The target is a type II toxin-antitoxin system HicB family antitoxin from Paracraurococcus ruber: MRTFERTYLYPLDVVVGPDVIIITCPDIPEMVACGGDDLAASVHAADDVLVSVLSGYVEGGRAIPVPSPAVGRPIARLPTQMVAKLLLHDVMLIDGVSDQRLAALLGVDRDTVRHLRAPMHSSTVGAIGEAFRAIGLRLVIAAHSVAATEDTAD

The starting design is a 94-residue minibinder: DEKEKKLFEEVFDEIKDISQELLEIKKIVKNEEEKKKFLELIKIFREAHKEFTDFIKDGDDDDDDDGFKRVKKHFKELREELEKFLEDLKKKNQ

Modelled complex:
Amino acid sequence: MRTFERTYLYPLDVVVGPDVIIITCPDIPEMVACGGDDLAASVHAADDVLVSVLSGYVEGGRAIPVPSPAVGRPIARLPTQMVAKLLLHDVMLIDGVSDQRLAALLGVDRDTVRHLRAPMHSSTVGAIGEAFRAIGLRLVIAAHSVAATEDTAD
Amino acid sequence: DEKEKKLFEEVFDEIKDISQELLEIKKIVKNEEEKKKFLELIKIFREAHKEFTDFIKDGDDDDDDDGFKRVKKHFKELREELEKFLEDLKKKNQ
């Protein structure tokens, strides 16, 4: 039985200077975010930057980087729908499933698949689930305790 | 399609270089004026990222070479400005 599991929990490196907070991601060299002296605002800005960078990975046909262990670092908050689309992207990439092939399997046009795969475009959970079913998988969702990452306790 | 993927890679290469240069500048920025310049460049980088993401999100079936080249040029110009800033900082710190 084949299983493909990925959590997309990206740790953030927070560097606090006198008047600036700079946030990077060890797994994603393109990700740099900056807030003033407000940590919460800086982490929020980092989430937005990471969303845009990962969307670019999908559009560029690149594999999504495997996250490093958190080791007490904050974890970037990705929208749940985006996480599902990142997983779909990685599975399609590994299995060599093109947008055209997925469109044929679903019986829809390529624009519908392009929107379904676009991480920042809104899609229903049902539509995403049908995409997984069409490529021979069942999307299974689990919830994990956030207590393992102390600084994400808001 | 192959041409479009290459354009994506070129934009990613610029973004990666920008990120590396920002990290180097962060290590040596000291005074208030340098910090303000650095924050301004980071803000411009975030705006360029948003522009790139909006371009990707609004992409249709048509291949827009001019759009990709405009986005890439924006990132390249930012990277070159960061390089100059980094060089100026290194001269001060000798």

The site combines target strands bearing Val15, Ile22, Thr24 and Cys34, a loop running through Pro29, Glu30 and Val32, and a helical stretch from Val49 to Glu59, with Met120 nearby. The binder lays two helices across this surface. Every structure and binding outcome here comes from computation, and none has been measured. Each design is made from the current lead and compared with it, beginning with the starting design.

Problem: Is K16A predicted to make this a weaker binder?

Solution: Yes, a weaker one in the model. Binder Lys16, on the first helix, rests against target Pro29. Alanine probably cannot reach that far, but the variant has no reliable bound structure to confirm this. The change is dropped.

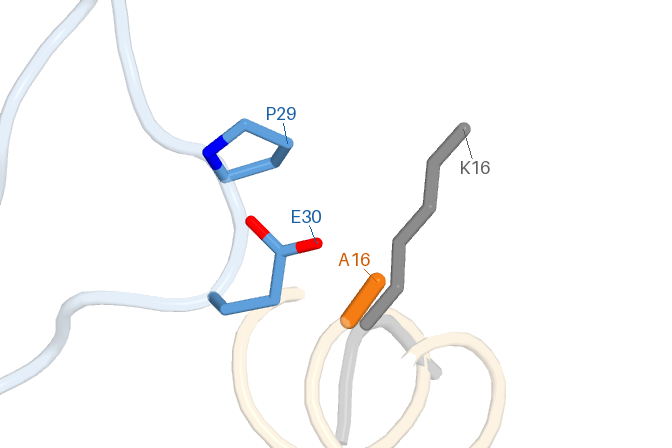
K16A is laid onto the earlier design's pose, with the old side chain gray, the new one orange, and target Pro29 and Glu30 blue. These views use one predicted model apiece and draw its polar contacts as dashes; the text follows the consensus of the predictions, so the two can differ.

Problem: Does K16R/F38W/F52V bring a gain in predicted affinity?

Solution: No, predicted affinity falls. In the lead, binder Lys16 meets target Pro29, while on the second helix Phe38 meets target Ile22 and Phe52 has no steady partner across the interface. Two side chains grow and one shrinks, and the model cannot place the result with confidence. No single change can be blamed, and none is kept.

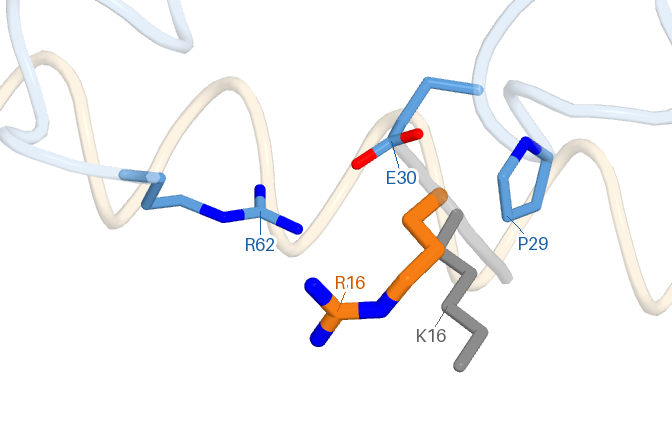
K16R is shown beside target Pro29, Glu30 and Arg62.

Problem: True or false: the L22I variant is predicted to bind less tightly than the current lead.

Solution: False; it is predicted to bind more tightly. On the binder's first helix, Leu22 touches target Val32, whereas isoleucine lies against target Ile22 and Cys34. Branching closer to the backbone may suit these nonpolar strand residues. Binder Ile56 and Lys57 also gain contact with target Met120. L22I is carried forward.

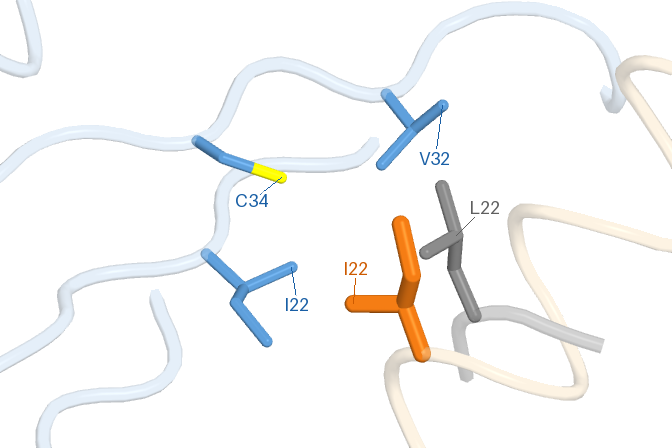
L22I is shown with target Ile22, Val32 and Cys34.

Problem: With L22I in place, is modelled binding impaired by K16A?

Solution: Yes, modelled binding is severely impaired. Binder Lys16 now lies along both Pro29 and Glu30 of the target, and alanine again leaves no dependable pose. The repeated loss suggests that lysine's long chain, and perhaps its positive charge near Glu30, helps seat the helix on this loop. Lys16 stays.

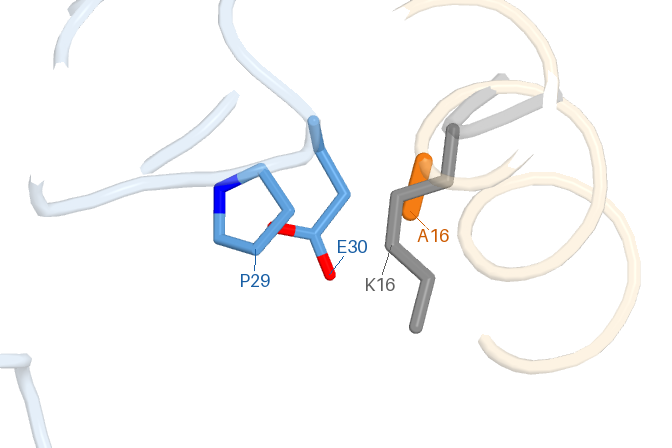
K16A is shown next to target Pro29 and Glu30.

Problem: Is the R46Y variant expected to bind the target worse?

Solution: Yes, far worse by prediction. Binder Arg46, on the second helix, hydrogen-bonds to the backbone of target Cys34. A rigid tyrosine ring may be unable to put a donor where flexible arginine does, although the variant's placement is too uncertain to check. The lead keeps Arg46.

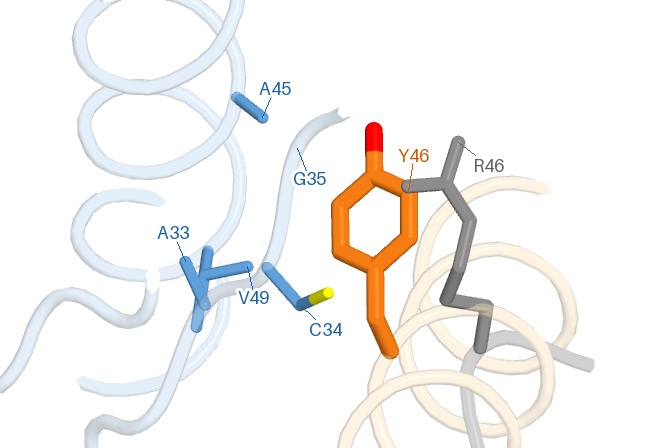
R46Y is shown among target Ala33, Cys34, Gly35 and Val49.

Problem: If K26L is made, is the predicted result a stronger or weaker binder?

Solution: Much stronger, in the prediction. Binder Lys26, on the first helix, touches target Val15, Val20 and Ile22 and hydrogen-bonds to the Val20 backbone. Leucine keeps only the Val15 and Ile22 contacts. A likely reading is that this greasy patch prefers a nonpolar partner, and that the hydrogen bond does not repay the cost of holding a charge there. K26L joins the lead.

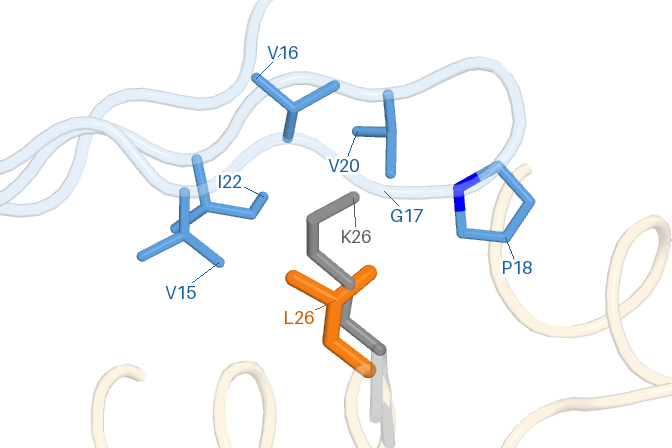
K26L is shown with target Val15, Gly17, Val20 and Ile22.

Problem: Might L39R make this a weaker binder in the model?

Solution: Not weaker, just about equivalent in predicted binding. Binder Leu39, on the second helix, only grazes target Asp19 and Val20, while arginine forms a salt bridge with Asp19. Water competes well for charges at the edge of an interface, which may explain the lack of benefit. The change is not kept.

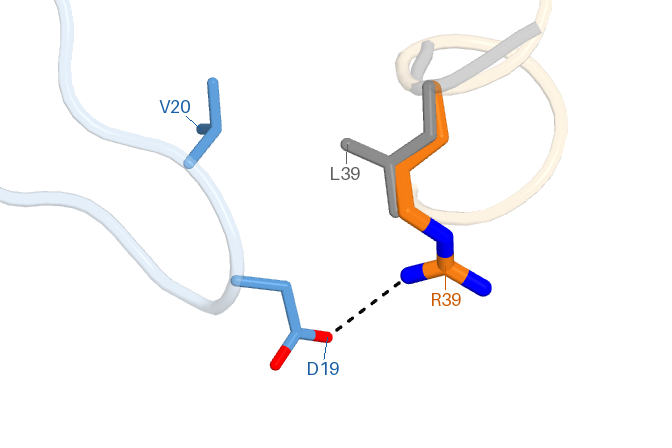
L39R is shown beside target Asp19 and Val20.

Problem: Does L26F/I28N/D62P raise computed affinity?

Solution: No, it lowers computed affinity. Binder Phe26 keeps leucine's contacts with target Val15 and Ile22 and adds Gly17 and Val20. Binder positions 28, in the first helix, and 62, in a loop, make no steady target contact before or after. Elsewhere, binder Ile22 gains target Cys34 as binder Phe45 loses it, and binder Lys35 leaves target Pro18. The ring may shift the fit, or the other changes may disturb the binder's fold. All three are dropped.

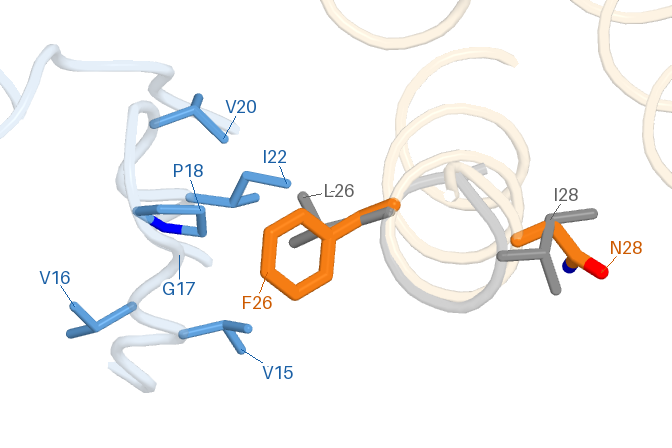
L26F and I28N are shown with target Val15, Gly17, Val20 and Ile22.

Problem: True or false: the L23W variant is modelled to bind less tightly than the current lead.

Solution: True, it is modelled to bind far less tightly. Binder Leu23, on the first helix, sits against target Ile22. With tryptophan no convincing bound arrangement emerges, possibly because the double ring is too large for the space over the strand. Leu23 stays.

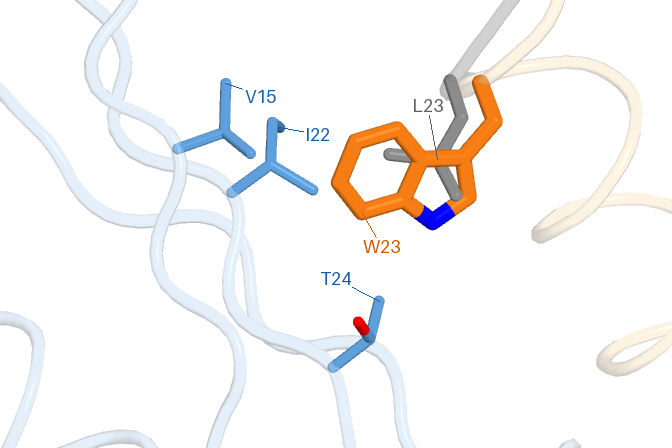
L23W is shown near target Val15, Ile22 and Thr24.

Problem: Is predicted binding impaired by I15Y?

Solution: Yes, predicted binding is greatly impaired. Binder Ile15, on the first helix, contacts target Glu30, but tyrosine meets Val53 instead. Binder Lys5 and Phe8 both lose target Gly60, suggesting that the ring displaces the start of the helix. New contacts, including a hydrogen bond from binder Ser19 to the target Glu30 backbone, evidently do not compensate. The change is discarded.

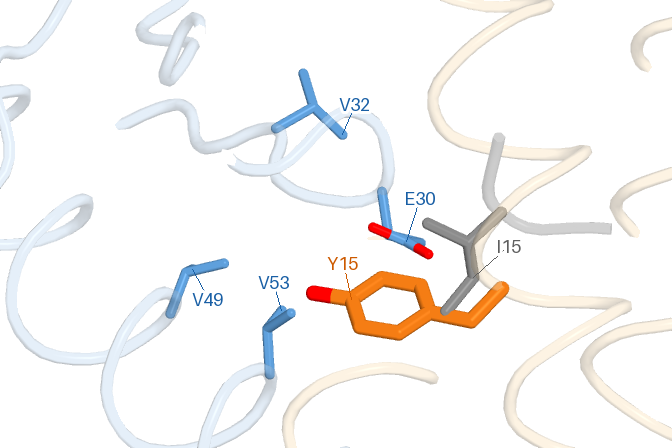
I15Y is shown among target Glu30, Val32, Val49 and Val53.

Problem: Is the F12L variant expected to bind worse?

Solution: No, it is expected to bind about equally. On the binder's first helix, leucine keeps the contacts of Phe12 with target Glu30, Gly56 and Tyr57 and gives up Arg62. Other contacts shift, and binder Asp13 comes near the like-charged target Glu30. An aromatic ring seems dispensable here, but with no gain the lead retains Phe12.

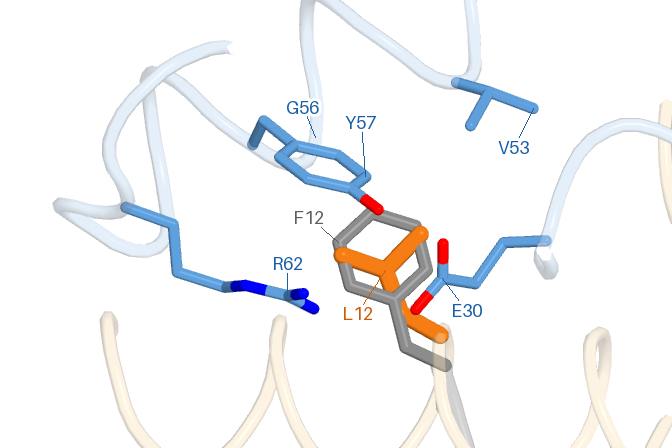
F12L is shown with target Glu30, Gly56, Tyr57 and Arg62.

Problem: With S19M/L39F/D62N, would you predict a stronger or weaker binder?

Solution: Much weaker, the model says. In the lead, binder Ser19 on the first helix touches target Val32, binder Leu39 brushes target Asp19 and Val20, and the binder's loop residue Asp62 has no steady contact. The variant cannot be placed reliably. Added bulk or the lost charge could matter, but the contacts do not identify a cause. None of the changes is kept.

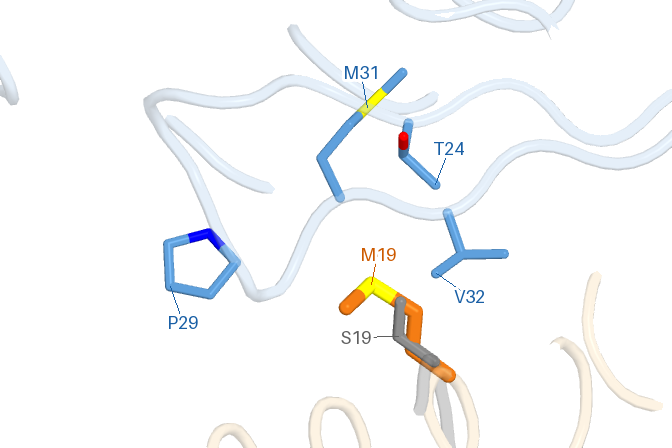
S19M is shown beside target Thr24, Pro29, Met31 and Val32.

Problem: Can you tell whether R46W weakens predicted binding?

Solution: Yes, it gives a weaker predicted binder. Tryptophan spreads over target Val32, Ala33, Cys34 and Val49 but lacks the hydrogen bond from binder Arg46 to the Cys34 backbone. Binder Phe45 also loses target Cys34. Together with R46Y, this suggests that aromatic packing is a poor substitute for arginine's polar link to the strand. Arg46 stays.

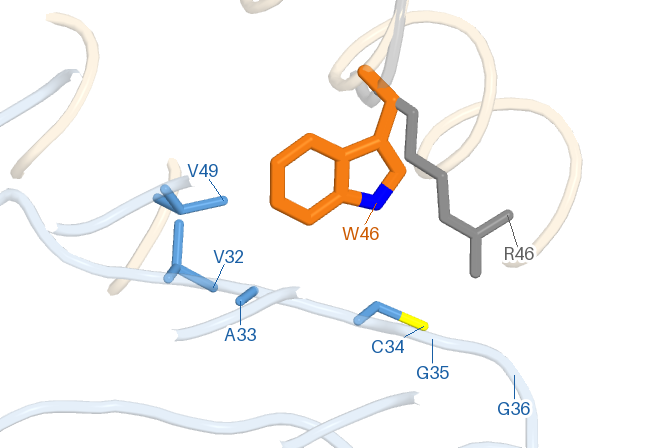
R46W is shown with target Val32, Ala33, Cys34 and Val49.

Problem: Is E4R predicted to be a gain-of-affinity change?

Solution: No, predicted affinity is essentially unchanged. Binder Glu4, at the start of the first helix, sits near the like charge of target Glu59, and arginine turns that pairing into a salt bridge. Meanwhile binder His49 loses target Val49. The bridge may be too exposed to count for much, or the loss may offset it. The lead is unaltered.

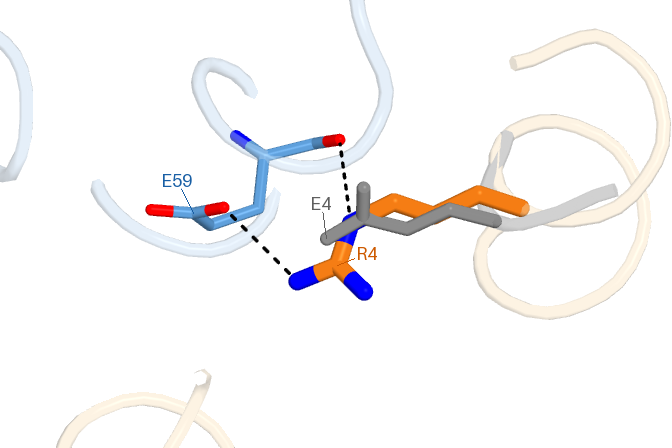
E4R is shown next to target Glu59.

Problem: True or false: E9N/S19K/G59L is computed to bind less tightly than the current lead.

Solution: False; computed binding is tighter. Binder Lys19 keeps serine's contact with target Val32, adds Thr24 and hydrogen-bonds to the Pro29 backbone. In the binder's loop, where Gly59 has no steady contact, Leu59 leans on target Glu59 and uses its own backbone to hydrogen-bond to target Arg114. Binder position 9, on the first helix, only skims target Arg62 either way, and binder Phe12 loses its contact with that arginine. Positions 19 and 59 are plausible sources of the gain, but neither is tested alone. All three changes are carried forward.

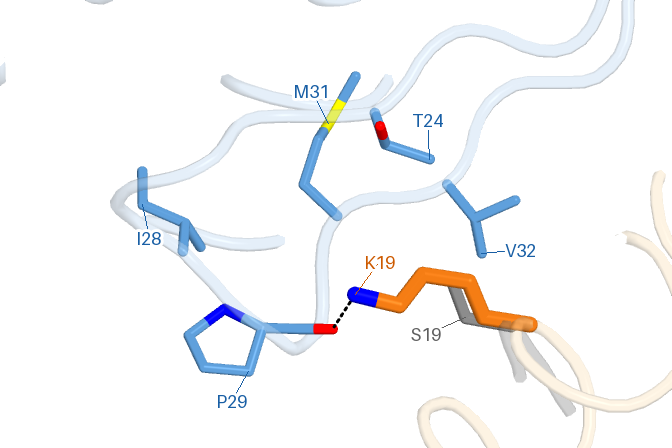
S19K is shown among target Thr24, Ile28, Pro29 and Val32.

Problem: Is modelled binding impaired by K5M/F12L/L26V?

Solution: No, modelled binding is preserved. All three changes lie on the binder's first helix. Met5 touches target Gly60 as lysine does, Leu12 keeps target Glu30, Gly56 and Tyr57 but loses Val53, and Val26 trades target Val15 and Gly17 for Ile22. Binder Phe8 and Ile15 lose some packing, while binder Glu4 forms a salt bridge with target Arg114 and binder Asn9 hydrogen-bonds to the target Gly60 backbone. Gains and losses may cancel, and the lead stands.

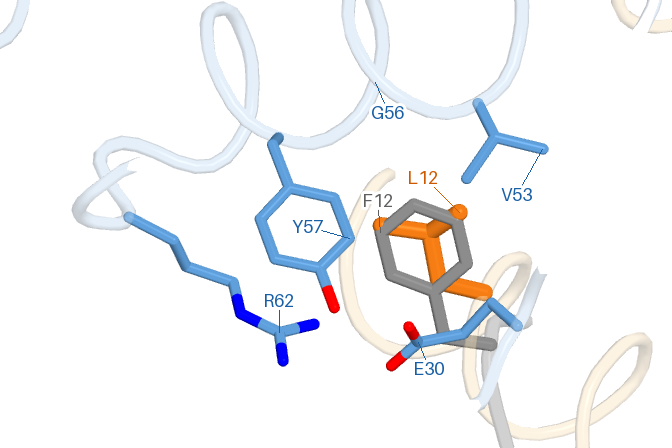
F12L is shown near target Glu30, Val53, Gly56 and Tyr57.

Problem: Is the F12L/K35W/I56L variant expected to bind worse?

Solution: No, about equally by prediction. Binder Leu12 again loses target Val53. On the second helix, Trp35 keeps lysine's contact with target Pro18 and adds Val20, while Leu56 keeps isoleucine's contact with target Met120 and adds Ser52 and Ser55. Binder Phe8 and Leu23 lose packing, which may offset these additions. The changes are not adopted.

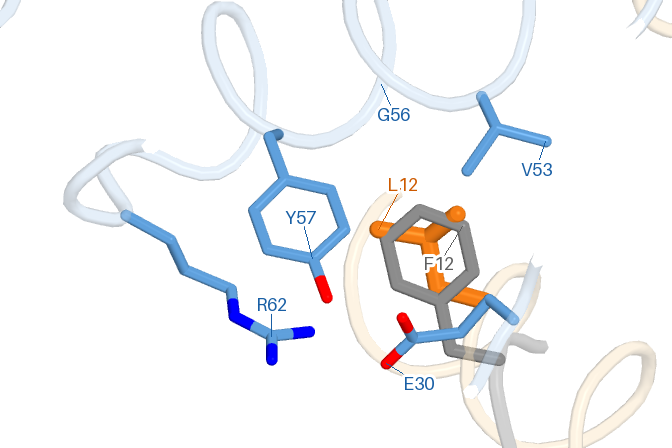
F12L is shown with target Glu30, Val53, Gly56, Tyr57 and Arg62.

The best design overall carries E9N/S19K/L22I/K26L/G59L. It is predicted to bind far better than the start, and its interface is modelled with confidence.

Its sequence is: DEKEKKLFNEVFDEIKDIKQEILEILKIVKNEEEKKKFLELIKIFREAHKEFTDFIKDLDDDDDDDGFKRVKKHFKELREELEKFLEDLKKKNQ

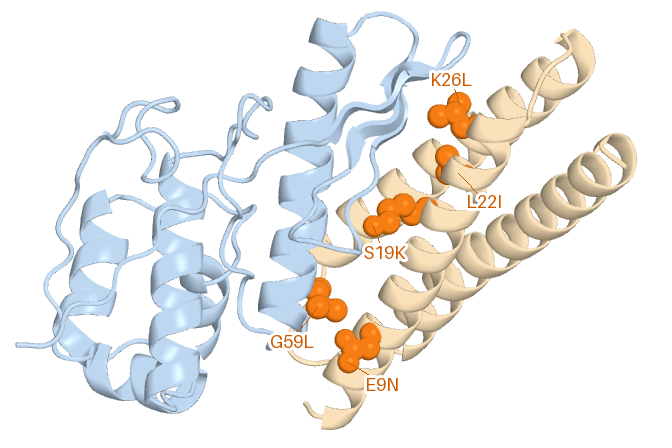
The whole final complex is shown with the target pale blue, the binder pale orange, and side chains that differ from the start as orange spheres.

The predictions favor medium-sized aliphatic side chains where the binder's first helix crosses the target strands around Val15 and Ile22: isoleucine at binder position 22 and leucine at 23 and 26. Replacing lysine with leucine at 26 gives the largest predicted gain. Along the target's Pro29 and Glu30 loop they favor binder Ile15 and Lys16, and beside the target Cys34 backbone they favor the hydrogen-bonding Arg46. Binder position 12 accepts phenylalanine or leucine against the target helix. Binder Lys19 and Leu59 add packing and hydrogen bonds, though they are supported only as a set with Asn9.

The predictions argue against shortening binder Lys16 to alanine and against large aromatics at 15, 23 and 46, and possibly at 26, where phenylalanine appears only alongside other changes. New salt bridges from binder positions 4 and 39 bring no clear predicted gain. On this target, well-fitted nonpolar side chains and a few well-placed polar ones appear to matter more than simply adding contacts.